The target is a DUF2147 domain-containing protein from Pseudomonadota. Its binding site spans several strands, a short helical stretch and nearby loops, mixing hydrophobic side chains with arginines.

Target sequence: MTRLLPKLLLLMLSAMIALPGHAENELAGYWQHESDPVWIEMQPEADQGVMLRNDNRPDRVGFLVVTDLEASEDPNAWSAQVFAARLGEYRKADITLSSDDRMVFTVKVGFMRRSVEWRRVSEVPPAPNDA

Starting design, an 82-residue minibinder: SADDEELEALLDEIARVSGMMEEAEERLADPNASEAERRRLRRLMRRLRREQARLKRRFERIMRRFRRKGLSTKLVDGLIDQ

In silico complex, binder last:
């Protein structure tokens, strides 16, 4: 009887160690652009991010906004290629989690650095024309 | 406006030169590139760095003019729009 009690405690401690925030897919999920009507899904297991909704460019749904996504030694940082629509090309980017619900793309364009911020959302609302 | 068109054209040139520099860097990193190709790419990189320096000075002048005129610089923020 006393031997079973320590084993149960170890199982409960193991379950507690697996708390939220230790998931490998913290980048994974749905993200809304801070100001534009754009939603993407980050898929780190597939090394990509896909556009799920863009009300200004609905023709872009399904486009790979992020490619070649790679984890770094920093668990809150990745490198990737991010499509810059105005430039018409993919550019090297740093992707960082500044908090559990804030993601930042940073792109160097020559002597400038430009950033795009995203907020985590639980779901992507359907576009008005899809509803 | 003419000021906005000038800024847009400059941003396009900055993006073009930066893209050429990134491509040249990738090709220089290729272990299979011949020495002749490496020399050509190094010469290209020197030219592109000079061009980038000229574009940076031009950008600084335009930004001072926009600030003096109270013009919006939102075009710079949209450079990497999705």
């Amino acid at each position: 009887m006393t031997r079973l009690l320590p084993k149960l405690l170890l199982l409960m401690l193991s379950a507690m160690i697996a708390l939220p925030g230790h998931a490998e897919n913290e980048l994974a999920g749905y993200w809304q652009h801070e100001s534009d009507p754009v939603w993407i899904e980050m898929q780190p297991e597939a090394d990509q991010g896909v556009m799920l909704r863009n009300d200004n460019r609905p023709d872009r749904v399904g486009f790979l906004v992020v490619t070649d996504l790679e984890a770094s030694e920093d668990p809150n940082a990745w490198s990737a290629q991010v499509f810059a629509a105005r430039l018409g090309e993919y550019r090297k980017a740093d992707i960082t989690l500044s908090s559990d619900d804030r993601m930042v793309f940073t792109v160097k364009v020559g002597f400038m650095r430009r950033s795009v911020e995203w907020r985590r959302v639980s779901e992507v609302p359907p576009a008005p024309n899809d509803a | 406006s003419a000021d906005d068109e000038e800024l847009e054209a400059l941003l396009d040139e900055i993006a073009r030169v930066s893209g050429m520099m990134e491509e040249a860097e990738e090709r220089l990193a290729d272990p299979n590139a011949s020495e002749a190709e490496r020399r050509r790419l190094r010469r290209l990189m020197r030219r592109l760095r000079r061009e980038q320096a000229r574009l940076k000075r031009r950008f600084e002048r335009i930004m001072r003019r926009f600030r003096r005129k109270g013009l919006s610089t939102k075009l710079v923020d949209g450079l990497i729009d999705q």

The binder's three helices and C-terminal tail all contact the target. Each mutant is built on the working design, the best so far, and compared with it. All structures and binding outcomes here are computed, and none is measured.

## Mutant 1

Ile14Pro + Ala15Leu + Asp81Glu: predicted binding deteriorates sharply versus the working design. No reliable complex emerges. In helix 1, Ile14 ordinarily rests against target Phe111 and Met112, and Ala15 against target Leu87. Proline may disrupt that helix and leucine may crowd it, while Glu81 keeps a negative charge in the tail.

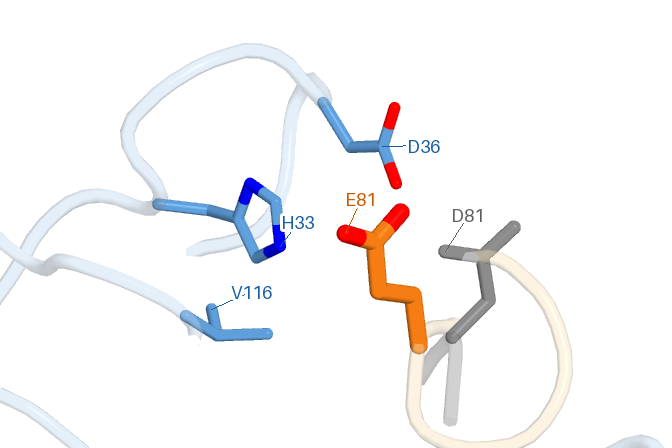
Asp81Glu near target His33, Asp36 and Val116, with the old side chain in gray, the new in orange and target residues in blue. Only one of the repeated predictions is pictured each time, with dashes for its possible hydrogen bonds; the text goes by what most predictions agree on, which may be fewer bonds.

## Mutant 2

The binder with Glu8Thr + Asp81Arg is a weaker predicted hit. Thr8 gains a hydrogen bond to target Arg86. Arg81 removes the like-charge pairing with target Asp36, but only grazes that residue and loses the backbone hydrogen bond to target Ala85. The binder shifts, and both Ala15 and Ser18 lose hydrogen bonds to target Arg91, which may outweigh the gains.

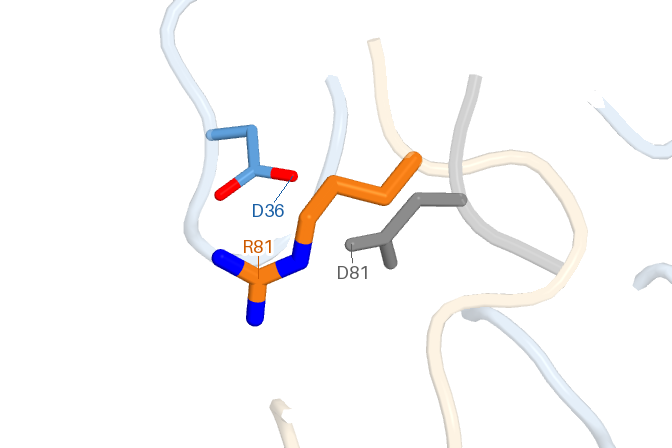
Asp81Arg beside target Asp36.

## Mutant 3

It seems that Glu8Met + Glu26Arg + Lys56Leu + Leu79Met is unfavorable to predicted binding. The binder docks differently. Met8 reaches target Leu87, Leu56 touches target Met112 as well as Phe111, and Arg26 finds no steady partner. Met79 trades target Leu87 and Val109 for Val107. The added hydrophobic contacts apparently do not make up for the original fit.

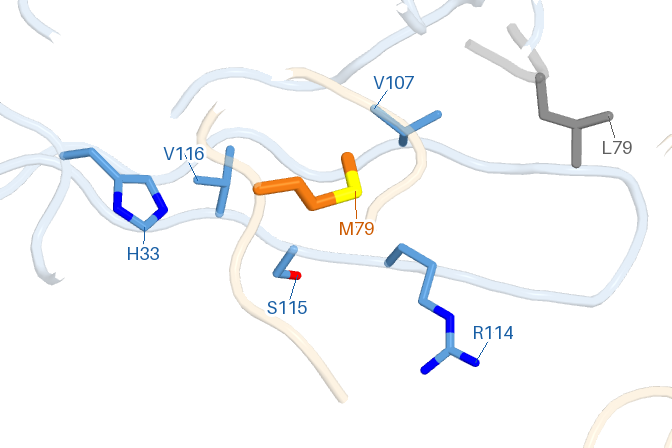
Leu79Met with target His33, Val107, Arg114, Ser115 and Val116, the old binder overlaid on the new pose.

## Mutant 4

The binder with Gly19Tyr + Lys56Trp + Ile80Leu is predicted to underperform the working design. Tyr19 meets target Phe83 and Gly88, Trp56 leaves target Phe111 for Leu87 and Val109, and Leu80 exchanges target Ala84 and Arg114 for Phe105 and a backbone hydrogen bond to His33. The large rings may force the accompanying shift, which separates Ile14 from target Phe111 and breaks the Ala15 and Ser18 bonds to target Arg91.

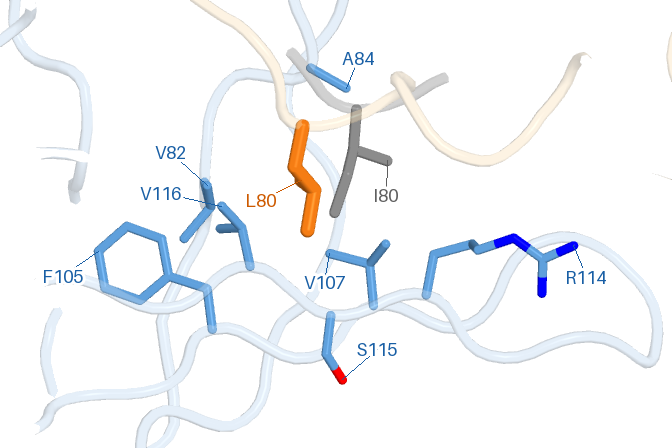
Ile80Leu among target Val82, Ala84, Phe105, Val107, Arg114, Ser115 and Val116.

## Mutant 5

Logged Glu26Met + Asp77Ser + Asp81Glu. Predicted affinity: greatly worsened. The binder cannot be placed with certainty. Serine lacks the charge for Asp77's salt bridge to target Arg114, a plausible cost, whereas Glu26 has only a marginal contact to lose, with target Lys92. Glu81 recurs from mutant 1, again with other replacements that obscure its effect.

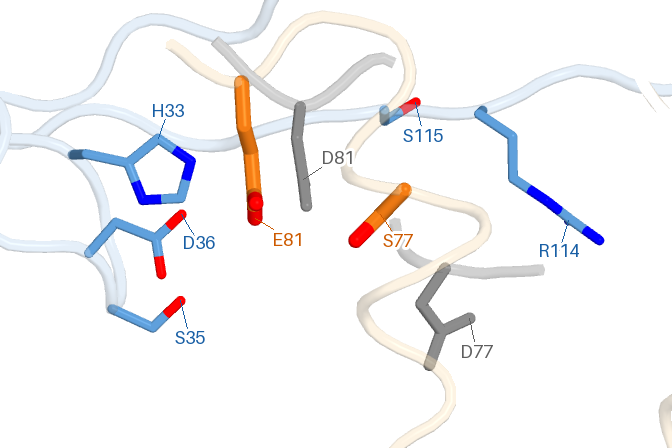
Asp81Glu and Asp77Ser near target His33, Ser35, Asp36, Arg114 and Ser115.

## Mutant 6

For Lys56Ile + Phe59Trp + Val76Ala + Leu79Val, the computed effect on binding is strongly unfavorable. No dependable docking is found. In the working design, Lys56 and Phe59 of helix 2 lie against target Phe111, Val76 bonds through its backbone to target Arg114, and Leu79 covers target Leu87 and Val109. Reshaping all four probably spoils the fit.

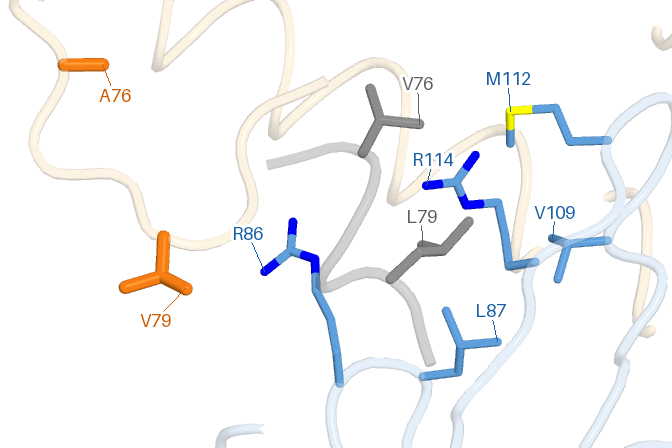
Leu79Val and Val76Ala overlaid on the earlier pose, with target Arg86, Leu87, Val109, Met112 and Arg114.

## Mutant 7

Phe59Glu + Leu79Asn: modelled binding falls steeply. The binding geometry becomes uncertain. Phe59 normally meets target Phe111 and Met112, and Leu79 meets target Leu87 and Val109. These nonpolar surfaces offer little to repay a carboxylate or amide for giving up water, which likely contributes.

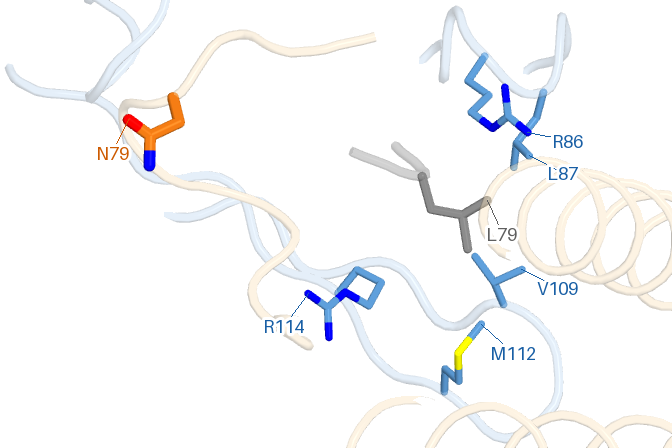
Leu79Asn overlaid on the earlier pose, with target Arg86, Leu87, Val109, Met112 and Arg114.

## Mutant 8

The binder with Ser18Tyr + Gln52Ile + Lys56Ile + Gln82Ser is a much weaker predicted hit. It has no trustworthy placement. Ser18 fits against target Val109 while hydrogen bonding to Arg91, where tyrosine may be too large. The isoleucines alter contacts with target Gly110 and Phe111, and Ser82 offers less surface to target Val65 and Trp118.

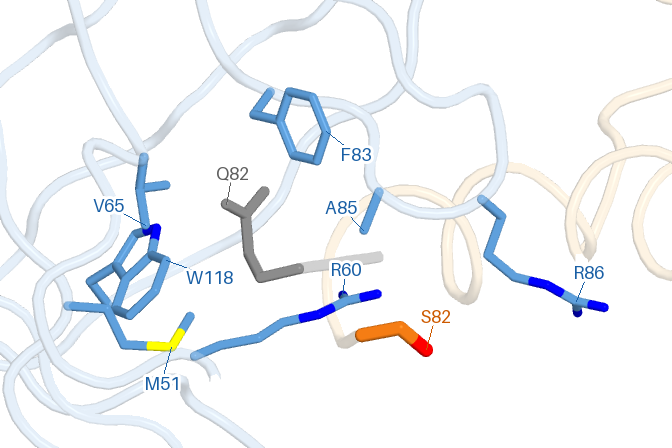
Gln82Ser with target Met51, Arg60, Val65, Phe83, Ala85, Arg86 and Trp118.

## Mutant 9

Lys56Phe + Val76Ser + Ile80Val + Asp81Ala appears highly unfavorable to predicted binding. No convincing complex forms. The replacements enlarge the side chain facing target Phe111 and shrink three others, including Ile80, which sits among target Ala84, Val107 and Arg114 through Val116. The responsible change cannot be picked out.

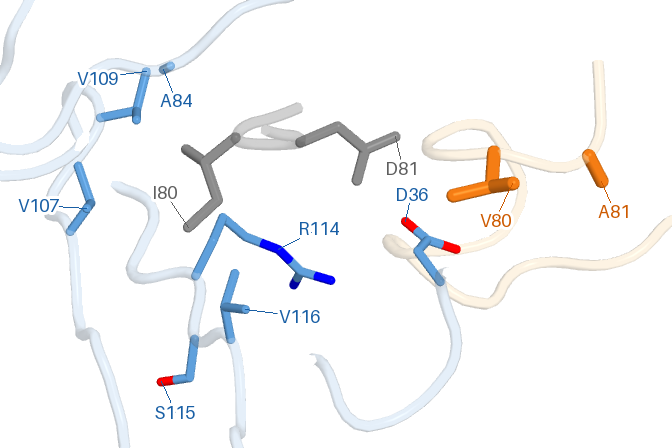
Ile80Val and Asp81Ala overlaid on the earlier pose, with target Asp36, Ala84, Val107, Val109, Arg114, Ser115 and Val116.

## Mutant 10

The binder with Phe59His + Asp81Asn is predicted to underperform by a wide margin. Its docking is unresolved. Histidine keeps a ring at position 59, but a smaller, more polar one, probably a poorer match for target Phe111 and Met112. Asn81 removes the charge near target Asp36, yet any benefit is invisible in this pairing.

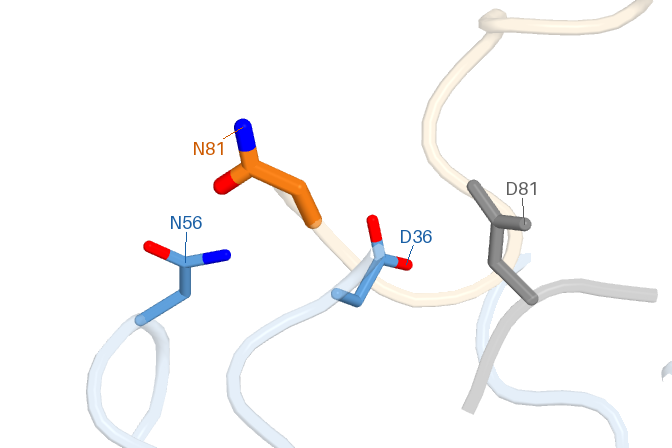
Asp81Asn overlaid on the earlier pose, with target Asp36 and Asn56.

## Mutant 11

Logged Leu55Tyr + Leu79Ala. Expected affinity: worsened. Tyr55, like the leucine, only brushes target Phe111. Ala79 loses target Leu87 and Val109, suggesting that a methyl group cannot span this patch. The binder shifts and gains hydrophobic contacts along helix 1, but gives up Ser18's hydrogen bond to target Arg91 and Asp77's salt bridge to target Arg114.

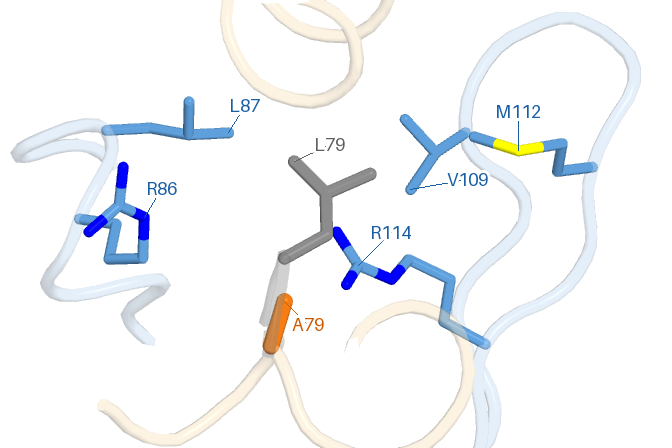
Leu79Ala with target Arg86, Leu87, Val109, Met112 and Arg114.

## Mutant 12

For Leu11Val + Lys56Val + Phe59Ile, the predicted effect on binding is severely unfavorable. No reliable arrangement is found. All three positions face target Phe111 or Met112, Leu11 only loosely. The new side chains are hydrophobic but shorter and beta-branched, so they may reach less well and suit the helices poorly.

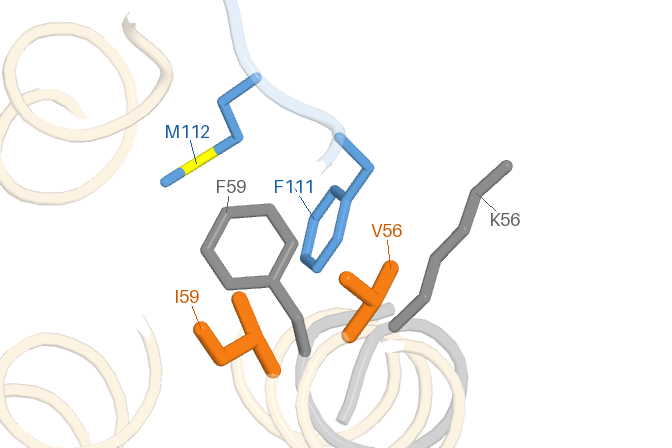
Phe59Ile and Lys56Val overlaid on the earlier pose, with target Phe111 and Met112.

## Mutant 13

Ile80Val + Gln82Pro: predicted binding improves greatly, and this becomes the working design. Val80 keeps target Ala84, Val107 and Arg114 while releasing Ser115 and Val116. Pro82 retains target Val65 and Trp118 but drops the hydrogen bonds to Arg60 and Phe83. Between them, Asp81 gains a hydrogen bond to target His33.

Proline may stiffen the tail in a suitable shape while presenting a nonpolar ring to the tryptophan, though neither replacement is tested alone. Val80 also occurs in mutant 9, so its surroundings seem to matter.

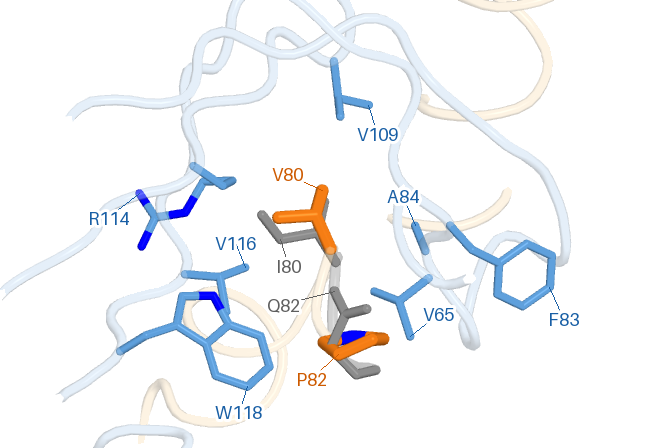
Gln82Pro and Ile80Val with target Val65, Phe83, Ala84, Val109, Arg114, Val116 and Trp118.

## Mutant 14

The binder with Leu55His + Lys74Asp is a far weaker predicted hit than the new working design. His55 still only skims target Phe111, and Asp74, previously without a steady partner, comes loosely near target Arg86. The binder shifts, and its tail loses the contacts of Leu79 with target Arg114, Asp81 with target His33 and Pro82 with target Val65. The loosened tail may explain the drop, but why it moves is unclear.

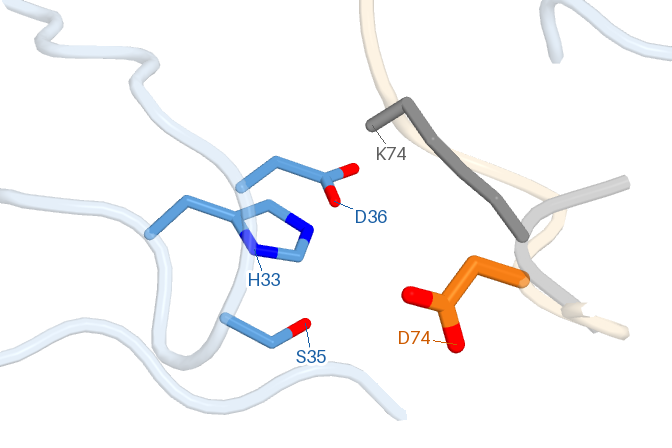
Lys74Asp with target His33, Ser35 and Asp36, the old binder overlaid on the new pose.

## Mutant 15

It seems that Gly19Ser + Met21Gln + Ala36Glu is favorable to predicted binding, and all three carry forward. Their own contacts explain little: Ser19 stays at the fringe of target Arg91, Gln21 just reaches target Gly110, and Glu36 has no steady partner. However, Ile14 gains target Val109 and Ser18 gains a hydrogen bond to the backbone of target Gly110. Helix 1 may simply sit better.

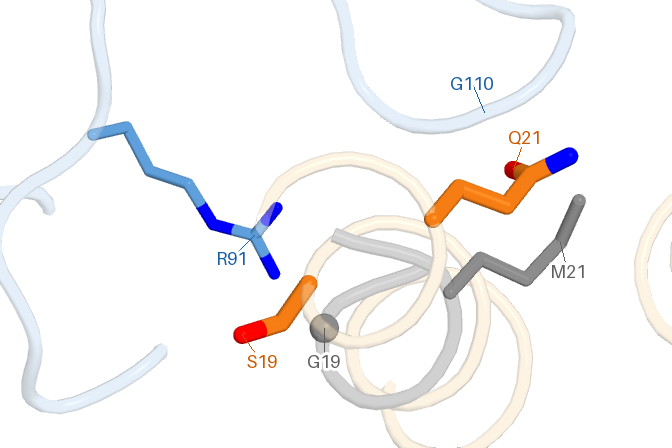
Gly19Ser and Met21Gln near target Arg91 and Gly110.

## Mutant 16

The binder with Glu26Asp + Ala33Val roughly matches the working design in predicted binding, and neither replacement is kept. Asp26 forms a salt bridge with target Lys92 that the glutamate lacks, while loop position 33 remains without a steady contact. A peripheral ion pair may add little because water competes for both charges.

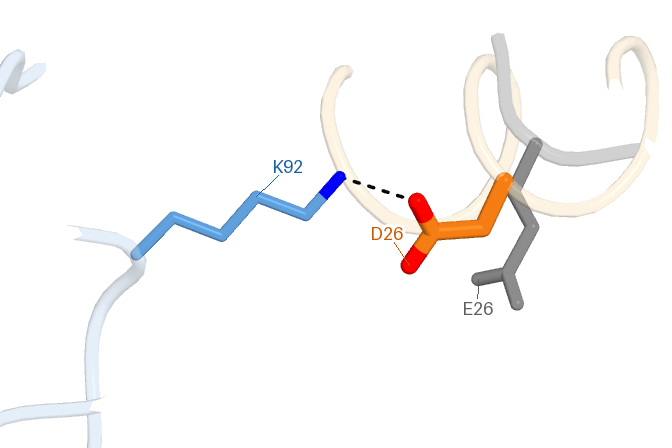
Glu26Asp beside target Lys92.

## Mutant 17

Logged Asp12Leu + Glu26Asp + Arg67Lys + Gly78Arg. Predicted affinity: improved, and all four are kept. Leu12 exchanges a salt bridge with target Arg86 for hydrophobic contact with Leu87. Arg78, in helix 3, makes a new salt bridge with target Asp36. Asp26 again pairs with target Lys92, and position 67 still has no steady partner.

Elsewhere, Gln52 gains target Gly110 and Phe111, and Leu75 gains target Arg86, while Ile14 releases target Met112 and Leu79 releases target Arg114. Given mutant 16, Leu12 and Arg78 are likelier contributors than Asp26, though neither is isolated.

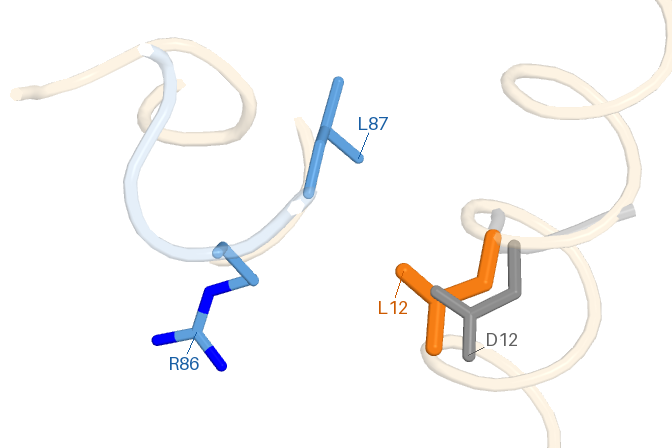
Asp12Leu beside target Arg86 and Leu87.

## What the predictions favor

The best design is mutant 17, which also carries the replacements of mutants 13 and 15. It is predicted to bind far better than the start, with a confidently modelled interface.

Final sequence: SADDEELEALLLEIARVSSMQEEAEDRLADPNASEEERRRLRRLMRRLRREQARLKRRFERIMRRFKRKGLSTKLVDRLVDP

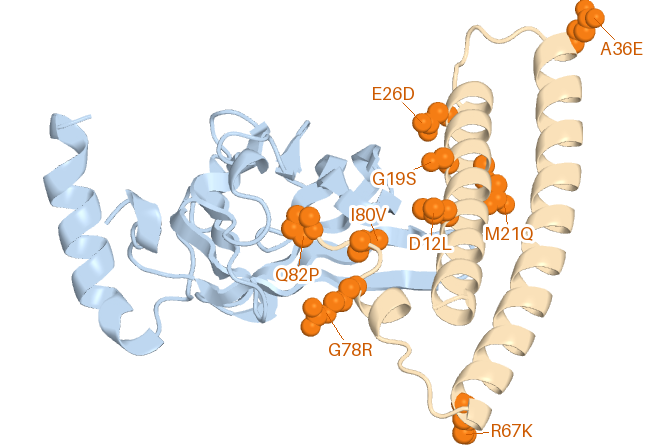
The final complex, with the target in pale blue, the binder in pale orange and side chains that differ from the start as orange spheres.

The predictions favor well-fitted hydrophobic cover of target Leu87, Val109, Phe111 and Met112, supplied by binder Leu12, Ile14, Ala15, Phe59 and Leu79, with Gln52 and Lys56 also against target Phe111. In the tail, they favor compact nonpolar residues: Val80 against target Ala84 and Val107, and Pro82 against target Val65 and Trp118.

Around this core, the favored design keeps a small hydrogen-bonding Ser18 at target Arg91 and Gly110, and backbone bonds from Ala15, Val76 and Asp81 to target Arg91, Arg114 and Ala85. Binder Glu8, Glu22 and Asp26 complement target Arg86, Arg91 and Lys92, while binder Arg78 meets target Asp36.

The models argue against polar or shortened side chains at binder positions 59 and 79, bulky rings at 18 and 19, and proline within helix 1. Every mutant altering Lys56, Phe59, Leu79 or Asp81 fares worse, although always with other replacements present. Even Asp81, despite its like-charged target neighbor, seems best left in place, and new contacts are not favored when they come with a shift of the whole binder.